A surface rich in leucine and valine, interspersed with charged side chains, poses a double problem: a binder must cover the hydrocarbon closely without stranding polar groups away from water. The target here, a MerR-family bacterial regulatory protein from Nitrosomonas (possibly a single domain of it), presents such a site on its helices and a connecting loop. Nothing below is measured, as structures and outcomes alike come from a prediction model.

Target sequence: MDYDILHGIVIEESEALSLSELCQICNVEVEWIMALVNEGIFEPAGTRPEDWFFSGVALRRVLVVRHLQRDLDVNLSGAALVLELLEERNALLAKINLY

Starting binder: SKEEERKEIDELAERAAERYERFLKFLKESKMDPETALKLLRIVFPAFEEVVEFVFRSEESSPEAKELLEDLMKKFQALEKEVEKKVEEEKKKQ

Structure prediction before any mutation:
Amino acid sequence: MDYDILHGIVIEESEALSLSELCQICNVEVEWIMALVNEGIFEPAGTRPEDWFFSGVALRRVLVVRHLQRDLDVNLSGAALVLELLEERNALLAKINLY
Amino acid sequence: SKEEERKEIDELAERAAERYERFLKFLKESKMDPETALKLLRIVFPAFEEVVEFVFRSEESSPEAKELLEDLMKKFQALEKEVEKKVEEEKKKQ
Repeated sequence: MDYDILHGIVIEESEALSLSELCQICNVEVEWIMALVNEGIFEPAGTRPEDWFFSGVALRRVLVVRHLQRDLDVNLSGAALVLELLEERNALLAKINLY
Repeated sequence: SKEEERKEIDELAERAAERYERFLKFLKESKMDPETALKLLRIVFPAFEEVVEFVFRSEESSPEAKELLEDLMKKFQALEKEVEKKVEEEKKKQ
């Protein structure tokens, strides 16, 4: 756990994952990531999927949405809403911790 | 400035209230079983509580922002009790 968390933090700071790398790390299918893009959960840069890149923020988003869908059977639109709520909380906590 | 911080905090509270209200509506309208709904509530409710605590600890937040979040807290508590009751009712049927 602690090693995986620290590893994920380093990935976030590097800010560059390809679509294939994101899928491998998160153990998800490319088609599922495409559904997240269509739902507006991601706005990747680039016109073609092979040119997209994703930040460590995107990695966290994928893991949260995967948990909501796989373990709790939440539909994609509900997962997007919950993700927004959790990210707002995380941004708030980051402001407190920066002190 | 303090005035900019107050505006930022009040806007955060208002936007959060809108989003958490949408979550409550989503949950009430969802077809998920009560046990799964309770698990989702137990993920989201603590996040809302942290937003409320942040706003309430800020001396810059307005009374209106605090009242908005208090009313929403009551809605969360009521829905949690309702879902817990449904979970207990399903256990008795089994």

The 94-residue minibinder meets the site with its first two helices. Each design adds a mutation to the baseline, the best design so far, and is compared with it.

## Design 1: F23T

The binder's Phe23, in helix 1, rests against the target's Val82 and Leu85. Changing it to threonine brings a large predicted loss, and the model finds no reliable binding arrangement. A small, partly polar side chain probably leaves this hydrophobic patch uncovered.

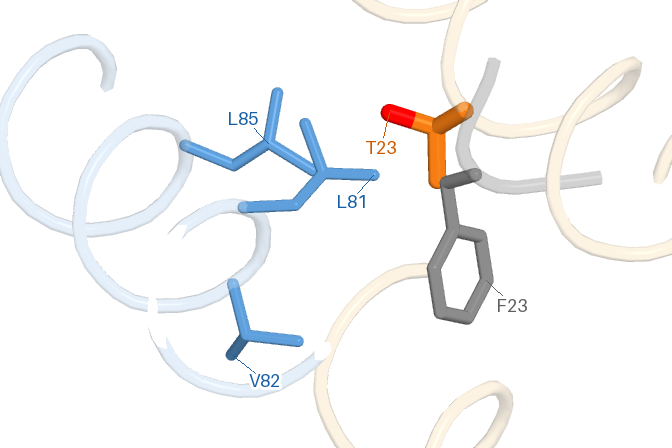
F23T near the target's Leu81, Val82 and Leu85, with the old side chain gray, the new one orange and target residues blue. Throughout, dashed lines are the polar contacts of just the one model drawn; only those that persist from model to model count as bonds in the text.

## Design 2: F23L

Leucine now takes the place of the same ring over the target's Val82 and Leu85. This design ranks far worse, also without a dependable pose. Leucine is nonpolar, so the two results together suggest that the position needs the size or flat face of phenylalanine as well as its hydrophobicity.

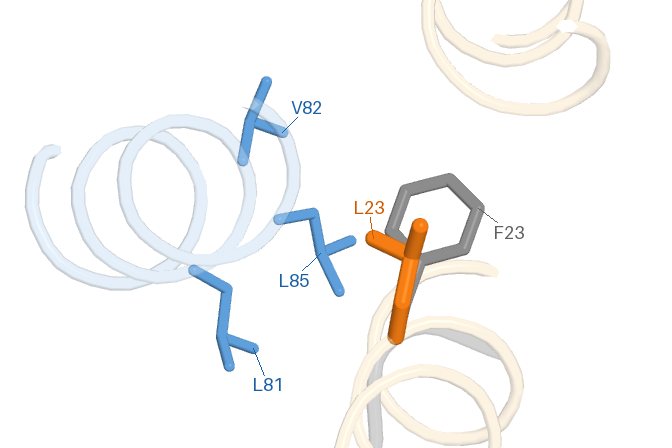
F23L beside the target's Leu81, Val82 and Leu85.

## Design 3: I43R

In binder helix 2, Ile43 touches the target's Leu86. Arginine here is predicted to be very harmful, leaving the binder's placement uncertain. The likely cost is forcing a long, charged side chain into a hydrocarbon contact.

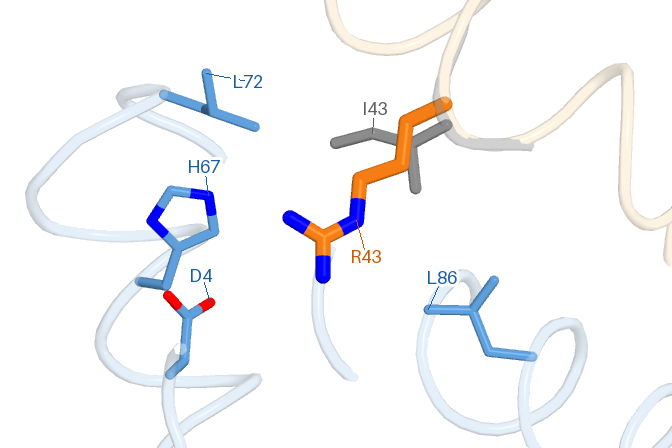
I43R with the target's Asp4, His67, Leu72 and Leu86.

## Design 4: F26Y

Phe26, in binder helix 1, lies against the target's Val74 and Gly78. With tyrosine, predicted affinity increases, and F26Y enters the baseline. The ring keeps both contacts and also reaches the target's Asn75, forming a hydrogen bond to its backbone. Loops often leave backbone groups available, so the added hydroxyl plausibly gains a partner without sacrificing aromatic packing.

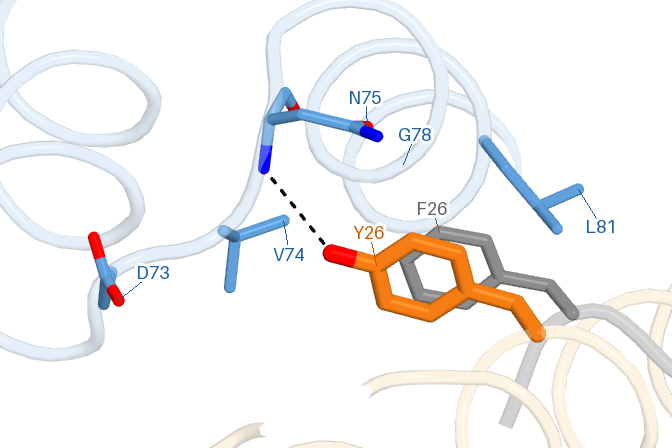
F26Y among the target's Asp73, Val74, Asn75, Gly78 and Leu81.

## Design 5: L12P

In the baseline, Leu12 of binder helix 1 contacts the target's Leu92. The proline variant is inferior by the score. Pro12 still touches Leu92, but in helix 2 Ile43 loses the target's Leu86 while Val51 gains its Arg89. Proline lacks the amide hydrogen used in helical hydrogen bonding, and may distort the helix enough to shift the interface.

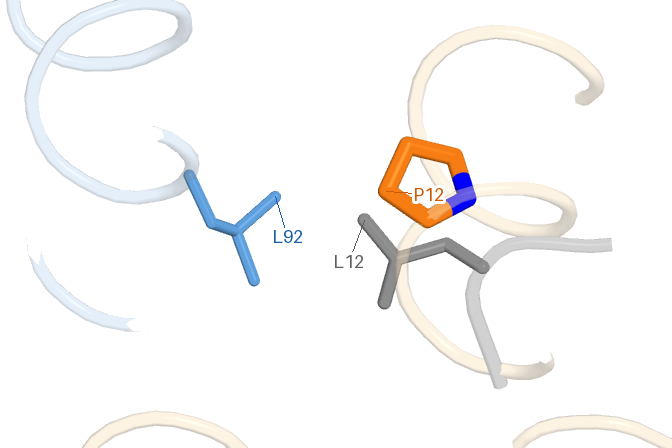
L12P next to the target's Leu92.

## Design 6: Y20W

Tyr20, also in binder helix 1, leans on the target's Leu85. Enlarging it to tryptophan gives a predicted loss. Trp20 retains Leu85 and hydrogen-bonds to the target's Glu88, yet the binder's Leu12 and Ile43 lose their respective contacts with the target's Leu92 and Leu86. The new bond apparently fails to compensate for a poorer overall fit.

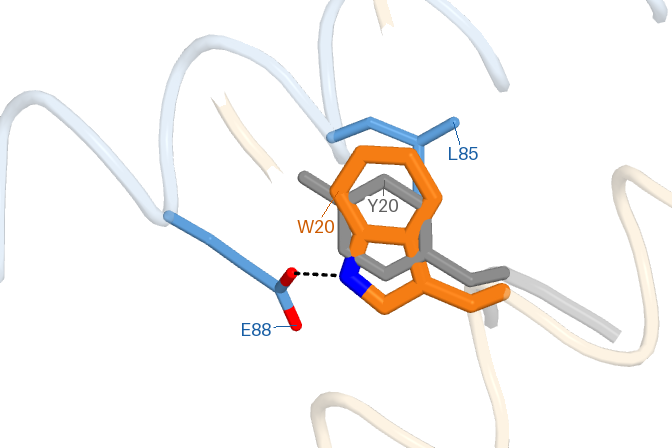
Y20W with the target's Leu85 and Glu88.

## Design 7: Y26H

Histidine replaces the binder's Tyr26, which touches the target's Val74, Asn75 and Gly78 and bonds to the Asn75 backbone. Predicted affinity decreases sharply, and no trustworthy complex emerges. Histidine can form hydrogen bonds, but its smaller, more polar ring probably provides neither the packing of phenylalanine nor the reach of tyrosine.

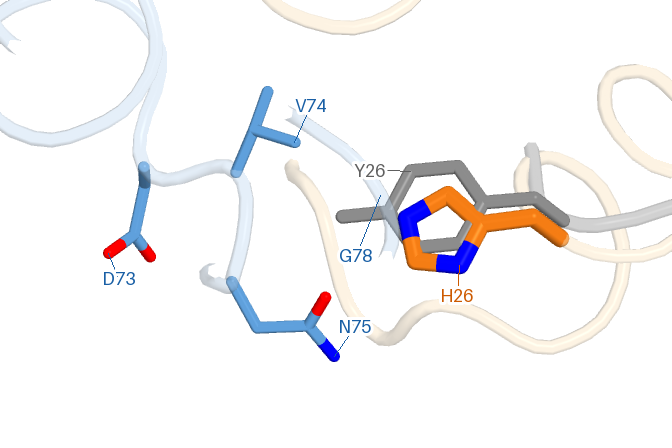
Y26H beside the target's Asp73, Val74, Asn75 and Gly78.

## Design 8: V51K

Val51, in binder helix 2, meets the target's Leu92. With lysine there, the design ranks far worse and cannot be positioned with confidence. A positive charge is presumably ill suited to a spot facing leucine, particularly with the target's Arg89 nearby.

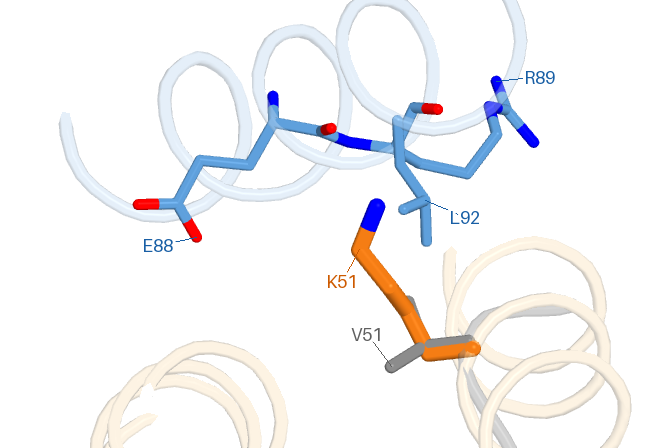
V51K, overlaid on the earlier design's pose, with the target's Glu88, Arg89 and Leu92.

## Design 9: F54Y

Further along binder helix 2, Phe54 covers the target's Leu92 and Ile96. Tyrosine is superior by the score, so F54Y joins F26Y in the baseline. Both contacts persist, and the binder's Glu50 now touches the target's Leu93. No hydrogen bond from the new hydroxyl to the target appears; a small adjustment in packing may contribute, but the contacts do not settle the cause.

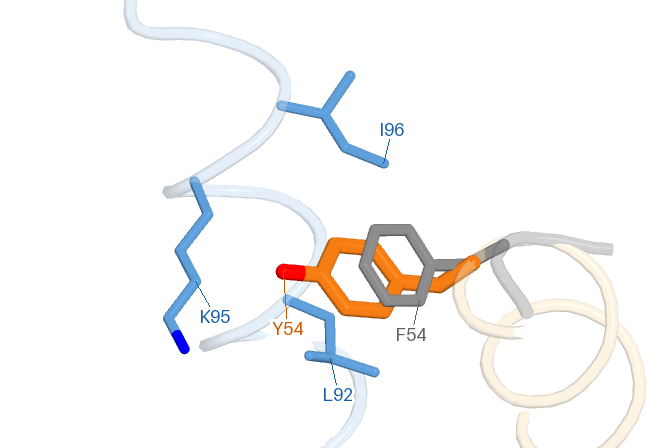
F54Y near the target's Leu92, Lys95 and Ile96.

## Design 10: V44L

The binder's Val44, in helix 2, sits against the target's Val82. Leucine is predicted to be very harmful, and the model no longer settles on a convincing pose. Both residues are nonpolar, which points to shape: the longer side chain may not fit the available space.

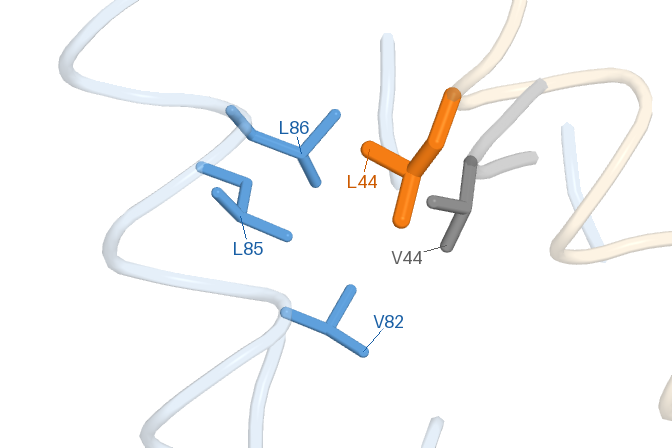
V44L with the target's Val82, Leu85 and Leu86.

## Design 11: V87A

Val87 lies in binder helix 3 and has no consistent contact with the target. Trimming it to alanine is predicted to be harmless, and the baseline stands. Ala87 also stays clear of the interface, which probably explains the indifference.

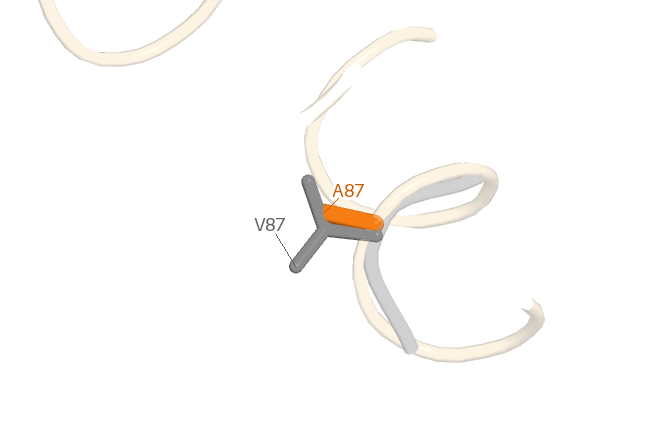
V87A, with no target residue close enough to be drawn.

## Design 12: T36K

Thr36, early in binder helix 2, touches the target's Leu72. Lysine yields a predicted gain, and T36K is carried forward. Lys36 keeps the Leu72 contact and forms a salt bridge with the target's Asp73, while the binder's Leu40 picks up contact with the target's Val82. Lysine seems to suit this boundary because its methylene groups can lie along leucine while its amino group reaches the acidic loop residue.

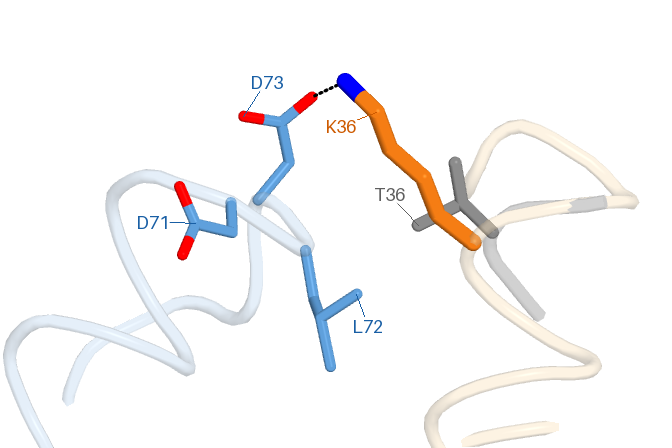
T36K beside the target's Asp71, Leu72 and Asp73.

## Design 13: V51I

The binder's Val51, facing the target's Leu92, now becomes isoleucine. The design ranks about the same and is not adopted. Ile51 only grazes the target's Arg89 and Leu92. Set against the lysine result, this suggests that the position accepts a branched nonpolar residue but gains nothing from the extra carbon.

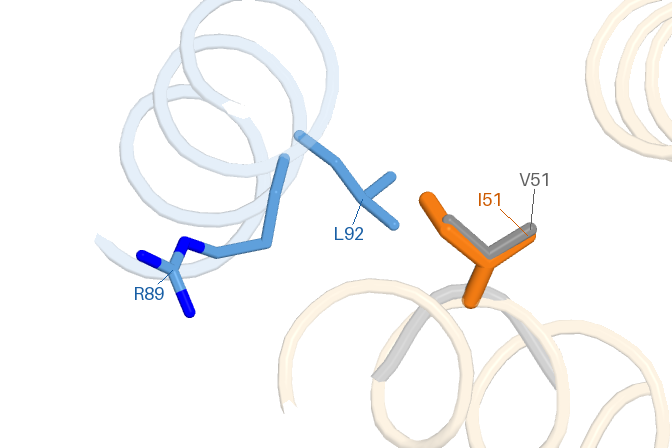
V51I near the target's Arg89 and Leu92.

## Design 14: K39E

Lys39, in binder helix 2, runs alongside the target's Leu72. Reversing its charge with glutamate leaves predicted affinity essentially unchanged, so the baseline keeps lysine. Glu39 maintains that contact and adds a hydrogen bond to the target's His67. Such a bond may do little more than replace one to water.

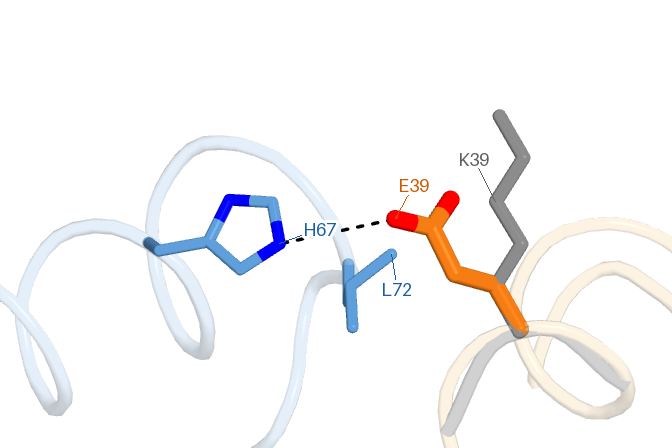
K39E with the target's His67 and Leu72.

## Design 15: K39Q

Glutamine removes the charge of the same binder lysine next to the target's Leu72. This mutation is neutral by the score and is not retained. Gln39 still touches Leu72. Since positive, negative and uncharged residues fare alike, their shared hydrocarbon stem probably matters more than the tip.

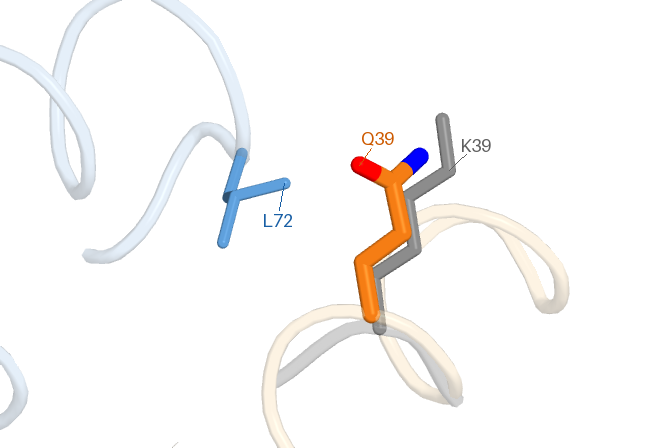
K39Q next to the target's Leu72.

## Design 16: Y20K

The binder's Tyr20, resting on the target's Leu85, is exchanged for lysine. The design ranks worse. Lys20 keeps Leu85 and forms a salt bridge with the target's Glu88. Elsewhere, the binder's Ala16 backbone hydrogen-bonds to Glu88, its Arg22 pairs with the target's Glu84, and its Val44 touches Leu85. These added contacts do not explain the loss, although, together with Y20W, the result suggests that tyrosine's fit is worth more than a bond to Glu88.

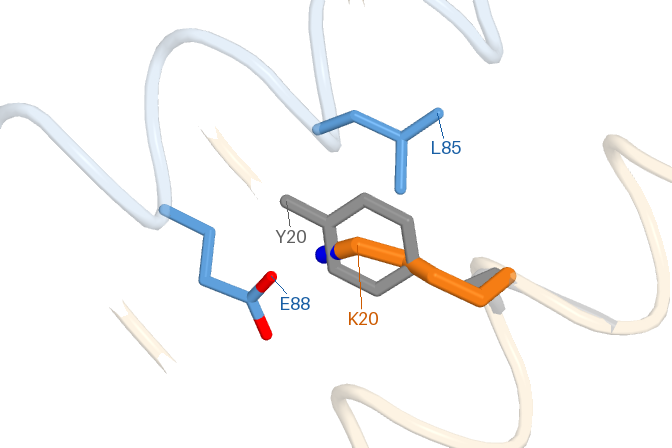
Y20K with the target's Leu85 and Glu88.

The best design overall is design 12, carrying F26Y+F54Y+T36K. It ranks far better than the starting binder, and its interface is predicted with confidence.

Final binder: SKEEERKEIDELAERAAERYERFLKYLKESKMDPEKALKLLRIVFPAFEEVVEYVFRSEESSPEAKELLEDLMKKFQALEKEVEKKVEEEKKKQ

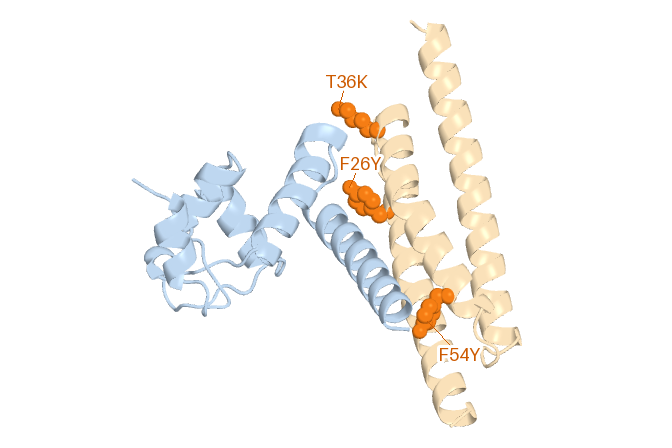
The final complex, with the target pale blue, the binder pale orange and side chains that differ from the start as orange spheres.

For this target, the predictions favor a closely fitted hydrophobic center. The binder's Phe23 covers the target's Val82 and Leu85, supported by Tyr20 on Leu85, a compact Val44 on Val82 and a nonpolar Ile43 on Leu86. Binder position 51 takes valine or isoleucine opposite the target's Leu92, and position 54 does better with tyrosine than phenylalanine against Leu92 and Ile96.

Polar groups are favored where they add to existing packing along the target's loop: the binder's Tyr26 bonds to the Asn75 backbone, and its Lys36 pairs with Asp73. The modelled salt bridges from the binder's Arg19 and Glu50 to the target's Glu88 and Arg89 persist, though their value is untested. Binder positions 39 and 87 tolerate the substitutions tried.

The predictions argue against smaller side chains at binder positions 23 and 26, a longer one at 44, positive charge at 43 or 51, proline at 12, and trading Tyr20 for tryptophan or lysine. A new hydrogen bond or salt bridge alone does not ensure a predicted gain.